Scientist: The patch of NinB that this nanobody covers is mostly helical, and it mixes greasy side chains with charged ones. Both chains are numbered straight along from their first residue, with no antibody numbering scheme.
Target, NinB: MEATIIKKDGKATMDKDFNFMLSLLRNGEYTLTIKRKTKPRTLDQNALMWMWFRCVGGALREFTGEAYWSTKEGVETIHDLYCKKFLTKMVITPKGERTELARGTKGLSTMEMSHFLDAVKTDIMTEYGIQLPLPTDQYYSAFAAEYETKY
Starting nanobody, the first reference: QVQLQESGGGLVQAGGSLRLSCTVSGRTSIIFDMGWFRQAAGKGREFVAAMRSIDGSTYHTDSVKGRFTISKDSAKNTMYLQMNSLKPEDTAVYYCAHVFLISPPSSDFVAFNWGQGTQVTVSS

Predicted structure:
Amino acid sequence: MEATIIKKDGKATMDKDFNFMLSLLRNGEYTLTIKRKTKPRTLDQNALMWMWFRCVGGALREFTGEAYWSTKEGVETIHDLYCKKFLTKMVITPKGERTELARGTKGLSTMEMSHFLDAVKTDIMTEYGIQLPLPTDQYYSAFAAEYETKY
Amino acid sequence: QVQLQESGGGLVQAGGSLRLSCTVSGRTSIIFDMGWFRQAAGKGREFVAAMRSIDGSTYHTDSVKGRFTISKDSAKNTMYLQMNSLKPEDTAVYYCAHVFLISPPSSDFVAFNWGQGTQVTVSS
Repeated sequence: MEATIIKKDGKATMDKDFNFMLSLLRNGEYTLTIKRKTKPRTLDQNALMWMWFRCVGGALREFTGEAYWSTKEGVETIHDLYCKKFLTKMVITPKGERTELARGTKGLSTMEMSHFLDAVKTDIMTEYGIQLPLPTDQYYSAFAAEYETKY
Repeated sequence: QVQLQESGGGLVQAGGSLRLSCTVSGRTSIIFDMGWFRQAAGKGREFVAAMRSIDGSTYHTDSVKGRFTISKDSAKNTMYLQMNSLKPEDTAVYYCAHVFLISPPSSDFVAFNWGQGTQVTVSS
């Protein structure tokens, strides 16, 4: 169970009645965790991206029999491949040479990340037939919990 | 796991023809694109041809365009490389592989899951 605490001008309020929440519990010991709330609950694009690349890594591991694809290094390889596929731009080096540079995802705006994720989703699901957990799926939280990581 | 086996290599005279086969074994619902690569003695592995699984689109490197044809027989789970008008510079070990197609016509095919290779030797 969860509740939001808002502390303003030294006063705290909750969006739910705490004593009522306690009344719903069975007898036993519980851990109470209070942590700072981040930005409003929206899709965490970075977490979603890495979860999808872990799904691809799992599919590649099953396909090849190579454990590499499910490791951190393997998933980062998949990330870099998709950056090369969808985030490449033309740049001119200090010596005046024209070259292609794949961008990383860390500098993307929310809109740029949304477009990248749409392209990645289409490629994975349509081109390769690999299933991805989508935020709109009935069982999304079960899939997300399986792939939850530190981003 | 999915495995690849090449066959059909051998010795052939310049101007001759050869057909390579790549048989896919193992079970999967996942479908990756496939291609042919080659490695001449003392050189790196280079792209020859690829085919997209979803629509059958084909891609060939310039040096083999018009001479080599990639095809598949889905019933036999086999990909082919028909090589016509062979030249001594076509001499190499030929590999089939699964690929990530990264925005053709770019040379950025990322190959994975290789076969063992089959030798093709073209004598003058």
What holds the two together?

Colleague: On the target, L60, F63, L81 and Y82 offer greasy surface, and the binder's F32, F100 and F112 lie against parts of it. Charge matters too: the binder's R52 pairs with the target's E127, and its D108 with the target's K84. Every effect on binding we discuss comes from a structure prediction model; none has been measured in a laboratory.

Scientist: Start with T28L. T28 is in CDR1 and rests against the target's F63. Is this mutation an upgrade?

Colleague: No, a downgrade, and a large one by prediction. The model can no longer settle on a way to dock the variant, so there are no new contacts to read. Leucine is greasier than threonine and should suit a phenylalanine, so the contacts don't explain the loss. T28 stays.

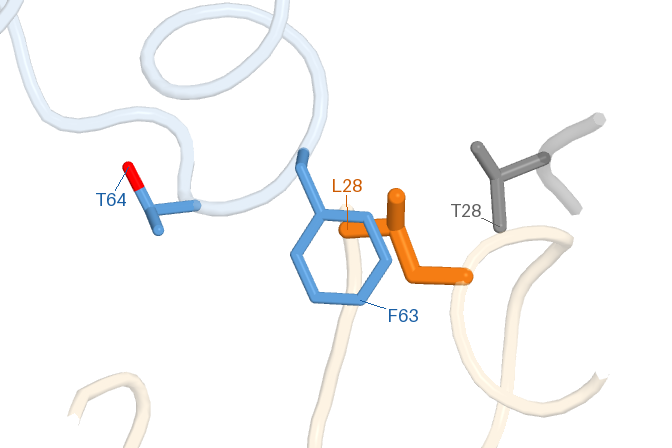
Close-up of T28L laid onto the earlier pose, with the old side chain in gray, the new one in orange and the target's F63 and T64 in blue. Dashes in these pictures mark polar contacts in a single prediction; the discussion ignores those that don't recur across predictions.

Scientist: Next is I54S, in CDR2. I54 lies against the target's T126 and E127. What would you expect if it were applied to the binder and tested against the target?

Colleague: Expect stronger binding, probably; the predicted gain is plain. S54 now hydrogen-bonds to the target's E127. A small polar side chain likely suits an acidic neighbour better than a greasy one does. I54S is carried forward, so the reference now has S54.

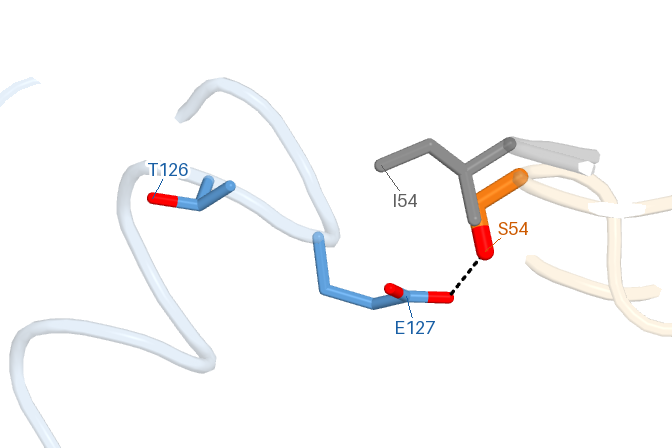
Close-up of I54S beside the target's T126 and E127.

Scientist: Now F32I, in CDR1. F32 covers the target's L60, F63 and Y128. Does the mutation reduce the binder's affinity for the target?

Colleague: Yes, affinity seems to decrease, and the predicted drop is large. No reliable docked arrangement comes out. Isoleucine is smaller and has no aromatic ring, so in this reference it probably covers those three residues less well. F32 stays.

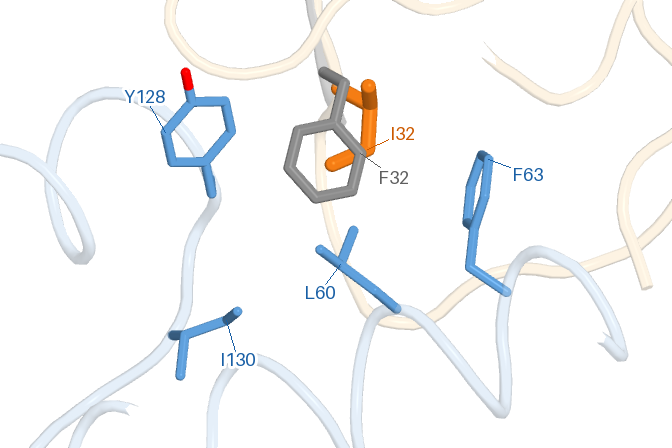
Close-up of F32I with the target's L60, F63, Y128 and I130.

Scientist: The next variant is F32W + F100V + F112I. F32 has the contacts we just went through. In CDR3, F100 touches the target's L60, L81 and Y128, while F112 touches L60, F63 and T64. Is binding worse or better?

Colleague: Worse, by a wide margin in the prediction, and the model gives no trustworthy placement. Three aromatic contacts change at once, so the blame can't be assigned. One possibility is that valine and isoleucine fill less space than the phenylalanines they replace. The reference is unchanged.

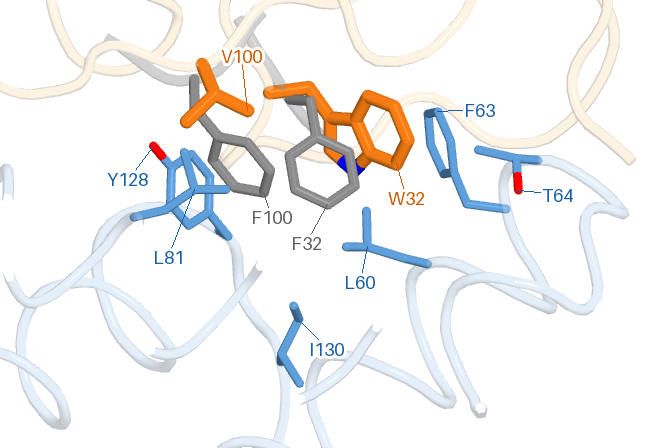
Close-up of F32W and F100V laid onto the earlier pose, with the target's L60, F63, T64, L81, Y128 and I130.

Scientist: Then S54I + H98D + F112L. S54 hydrogen-bonds to the target's E127, H98 in CDR3 sits on F63, and F112 touches L60, F63 and T64. Is that an upgrade?

Colleague: No, a downgrade, again predicted to be large, with the docking left unresolved. S54I undoes the mutation carried forward earlier, which may be part of the cost. H98D and F112L can't be judged separately here. All three mutations are dropped.

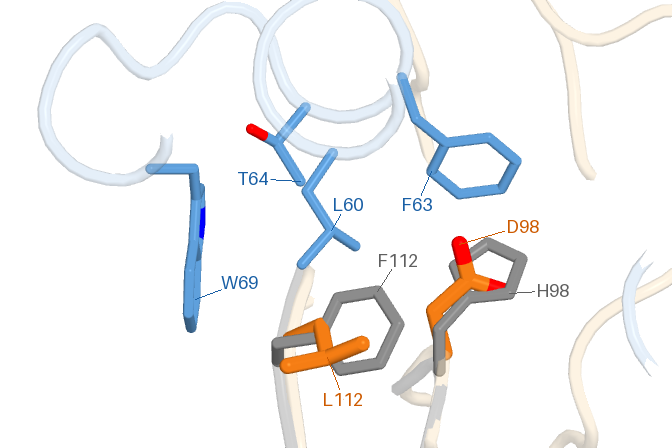
Close-up of F112L and H98D laid onto the earlier pose, with the target's L60, F63, T64 and W69.

Scientist: T28L comes up again, this time with S54 in the reference. T28 still rests on the target's F63. What would you expect now?

Colleague: Expect weaker binding, likely by a lot. As before, the model finds no dependable pose. The same mutation fails on both backgrounds, so the problem doesn't seem to depend on residue 54, though the contacts still don't say what it is. T28 stays.

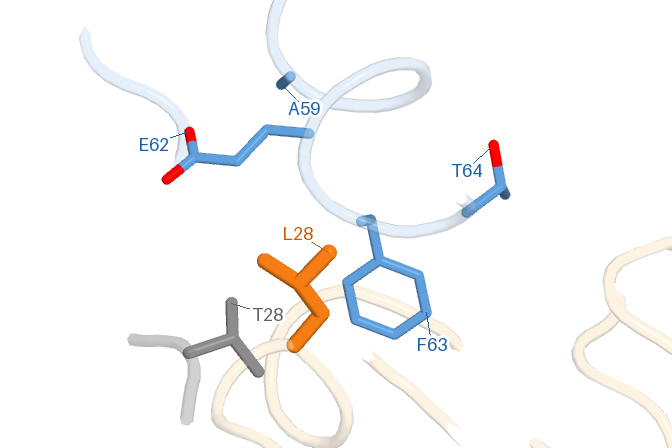
Close-up of T28L laid onto the earlier pose, with the target's A59, E62, F63 and T64.

Scientist: Next is R52S, in CDR2. R52 forms a salt bridge with the target's E127, although it also sits near K85, which has the same charge. Does the mutation reduce affinity?

Colleague: Yes, affinity seems to decrease, and the modelled loss is large. The complex is no longer placed with any certainty. Serine is uncharged and can't replace the salt bridge, which is the likely reason. R52 stays.

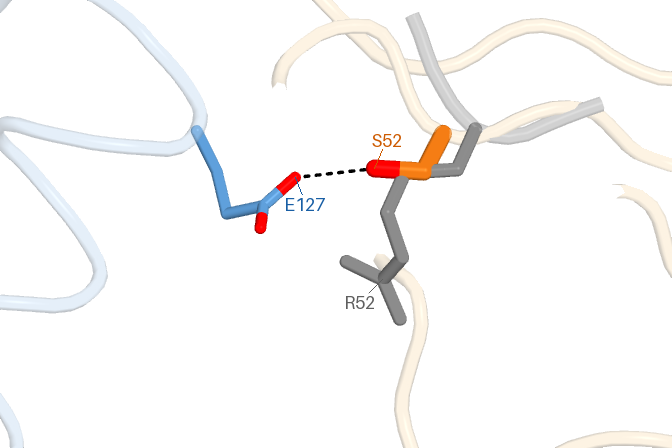
Close-up of R52S beside the target's E127.

Scientist: Now I31R + I102V + F112S. I31, in CDR1, only grazes the target's E127 and Y128. I102, in CDR3, lies along K84 and K85, and F112 keeps its contacts with L60, F63 and T64. Is binding worse or better?

Colleague: Worse, with another large predicted drop and no usable pose. F112S swaps a big greasy side chain for a small polar one against a greasy surface, so it is a fair suspect, but nothing here isolates it. The reference is unchanged.

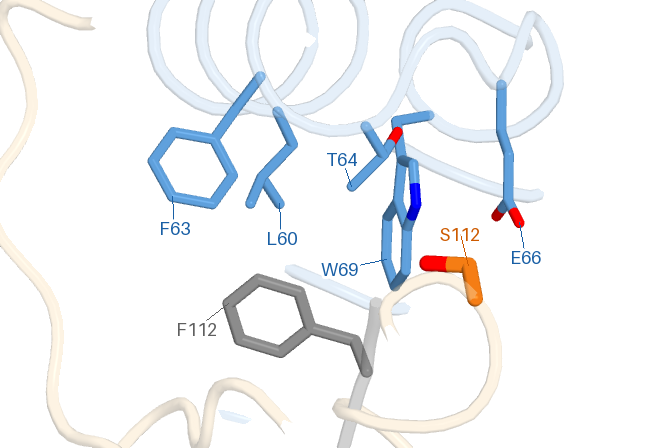
Close-up of F112S laid onto the earlier pose, with the target's L60, F63, T64, E66 and W69.

Scientist: F112E comes alone. F112 still covers the target's L60, F63 and T64. Is it an upgrade?

Colleague: No, a downgrade, and a large one by prediction; the model can't commit to a pose. This time the loss does belong to position 112. A negative charge is probably a poor match for L60 and F63. F112 stays.

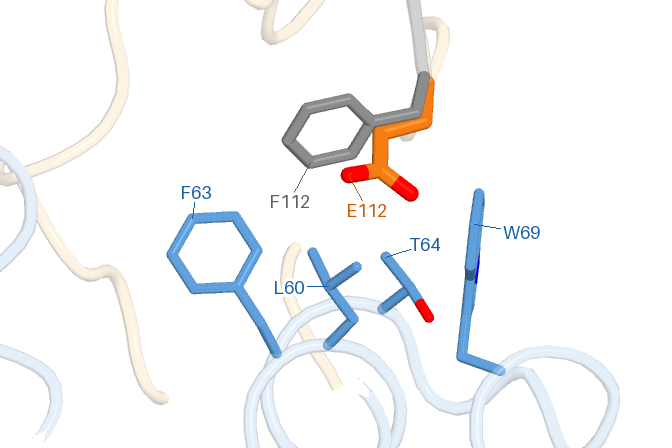
Close-up of F112E laid onto the earlier pose, with the target's L60, F63, T64 and W69.

Scientist: Then T28N + R52S + S54I. T28 touches the target's F63, while R52 and S54 both bond to E127. What would you expect?

Colleague: Expect weaker binding, likely far weaker. Once more there is no clear docked arrangement. R52S was costly alone, so losing that salt bridge probably accounts for at least part of this. What T28N and S54I add can't be told. None of the three is kept.

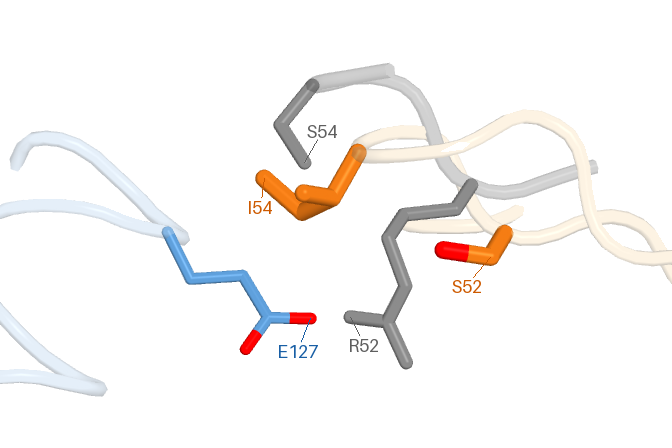
Close-up of S54I and R52S beside the target's E127.

Scientist: Next is D33P + I102L + F112L. D33, in CDR1, sits close to the target's E127, which is also negative. I102 lies along K84 and K85, and F112 covers L60, F63 and T64. Does this reduce affinity?

Colleague: No, affinity seems to increase, and the predicted gain is plain. The pose shifts. P33 now rests on the target's Y128, and L102 on K84. L112 sits against T64 and W69, and its backbone hydrogen-bonds to W69. Removing the negative charge near E127 may help, but the three mutations can't be ranked. All three join the reference.

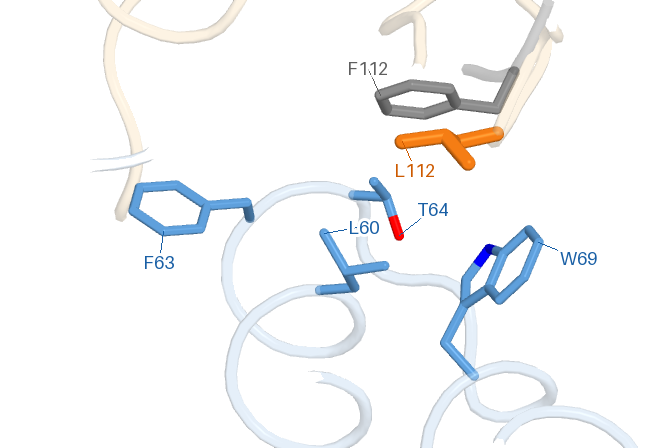
Close-up of F112L with the target's L60, F63, T64 and W69.

Scientist: On that new reference, take F32L + L101I + L102E. F32 touches the target's L60, F63 and Y128. In CDR3, the backbone of L101 hydrogen-bonds to K85 and Y128, and L102 lies on K84. Is binding worse or better?

Colleague: Neither; it is predicted to be about unchanged. L32 keeps F63 and Y128 but loses L60. I101 keeps both backbone hydrogen bonds, and E102 gains a salt bridge with the target's K84. Perhaps that opposite charge offsets the lost contact. With no gain, the reference keeps F32, L101 and L102.

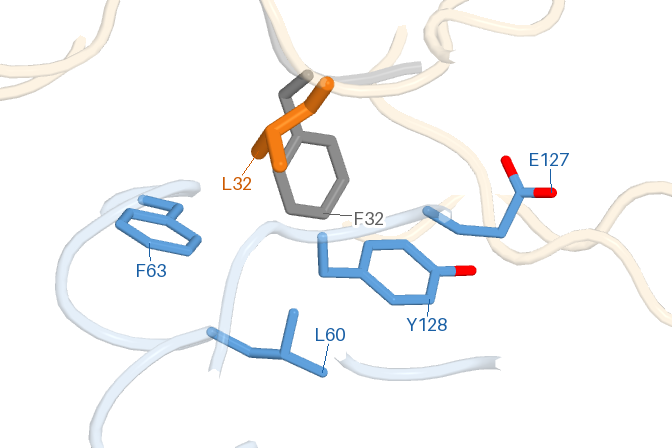
Close-up of F32L with the target's L60, F63, E127 and Y128.

Scientist: Now T28V + V99R + P104D. T28 is on the target's F63. In CDR3, V99 lightly brushes Y128 and P104 sits against K85. Is this an upgrade?

Colleague: No, a downgrade, predicted to be large, and the docking falls apart in the model. The contacts don't show which mutation is responsible. T28 has now been replaced by leucine, asparagine and valine, always with a loss, but only leucine was tried alone. The reference stands.

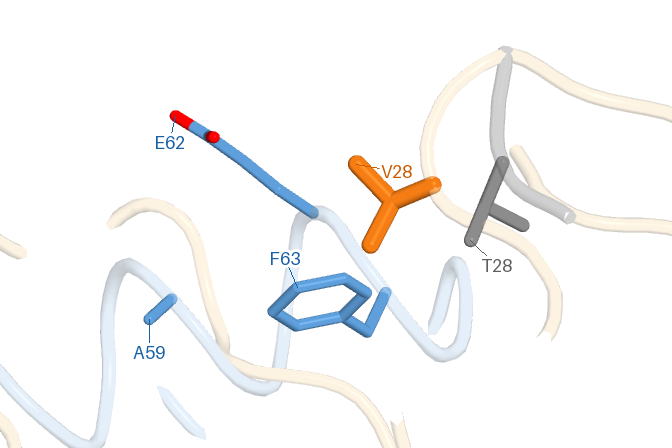
Close-up of T28V laid onto the earlier pose, with the target's A59, E62 and F63.

Scientist: Next, I31R + F32I + S106P. Neither I31 nor S106, in CDR3, has a steady contact with the target, while F32 covers L60, F63 and Y128. What would you expect?

Colleague: Expect stronger binding, probably; the predicted gain is plain. R31 and P106 still make no steady contact. I32 keeps F63 and Y128 but gives up L60. Elsewhere, P33 also reaches the target's E127, V99's backbone hydrogen-bonds to Y128, and S54 loses its hydrogen bond to E127. The contacts don't settle where the gain comes from. All three mutations are carried forward.

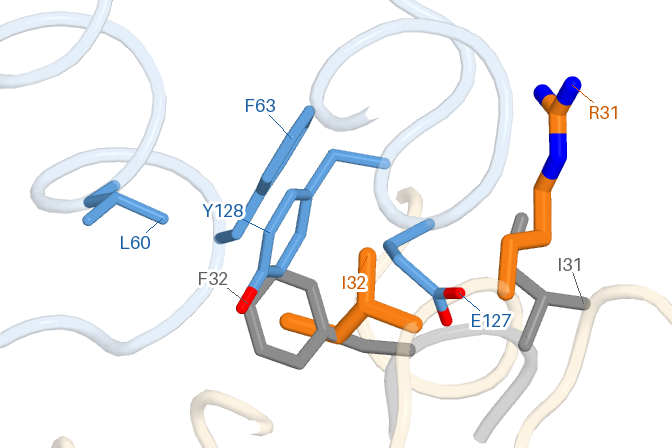
Close-up of F32I and I31R with the target's L60, F63, E127 and Y128.

Scientist: And S29R + L101I + N113L? S29, in CDR1, barely meets the target's F63. L101's backbone hydrogen-bonds to K85. N113, in CDR3, touches T64 and E66, and its side chain hydrogen-bonds to T64's backbone. Does this reduce affinity?

Colleague: Yes, affinity seems to decrease, and by a lot in the prediction, even though this variant does have contacts to read. R29 forms a salt bridge with the target's E62. I101 touches L81, Y82 and K85, with its backbone now bonded to Y128. L113 rests on F63 and T64. The pose shifts, and P33 loses E127 while S54 loses T126. Leucine can't make N113's side-chain hydrogen bond, which may matter, but no mutation is isolated. All three are dropped.

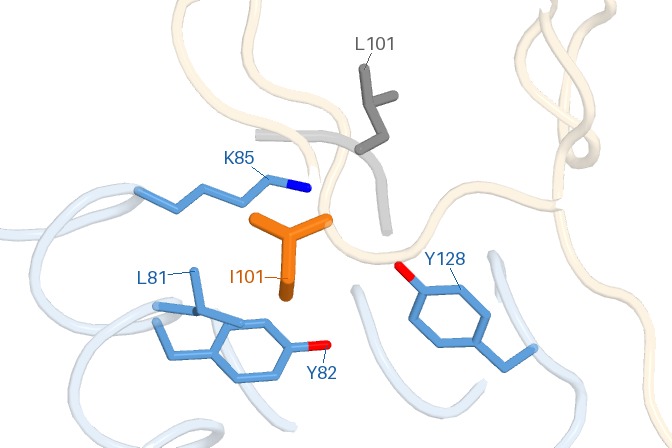
Close-up of L101I with the target's L81, Y82, K85 and Y128.

Scientist: So which design is the best overall?

Colleague: The reference from before that last variant. It is the starting nanobody with I31R + F32I + D33P + I54S + I102L + S106P + F112L, and it is predicted to bind far more strongly than the start.
Best design: QVQLQESGGGLVQAGGSLRLSCTVSGRTSIRIPMGWFRQAAGKGREFVAAMRSSDGSTYHTDSVKGRFTISKDSAKNTMYLQMNSLKPEDTAVYYCAHVFLLSPPPSDFVALNWGQGTQVTVSS

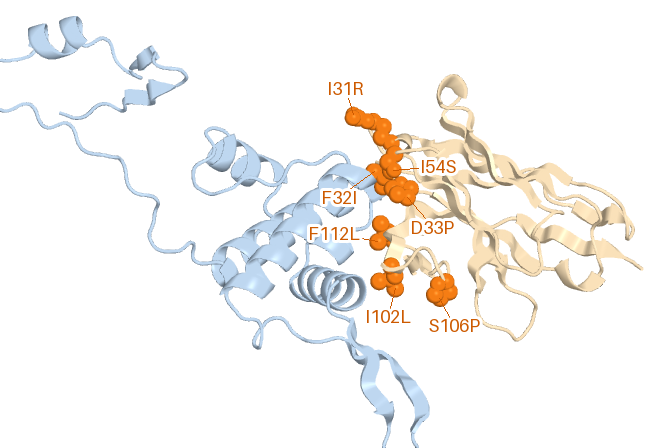
The whole final complex, with the target in pale blue, the binder in pale orange and the side chains that differ from the start as orange spheres.

Scientist: What does this target want from a binder, then?

Colleague: The predictions favor a positive charge at 52, facing the target's E127; losing R52 alone was costly. Close by, they favor a small polar residue at 54. I54S helped alone, though its hydrogen bond later disappeared without an overall penalty. Position 33 seems better without a negative charge near E127, but D33P was tried only in company.

For the greasy surface around L60, F63 and W69, position 112 wants an uncharged, greasy side chain. Glutamate failed alone. Leucine lost in one combination and won in another, so its partners matter. Position 32 also depends on its setting: isoleucine failed alone early on, yet belongs to the best design, and leucine came out level in company.

Keep T28, since leucine failed there twice alone. Keeping N113 also looks prudent, on weaker evidence. At 102, leucine suits the stretch by K84, and glutamate may be tolerated. The parts played by R31 and P106 remain open, as neither touches the target steadily.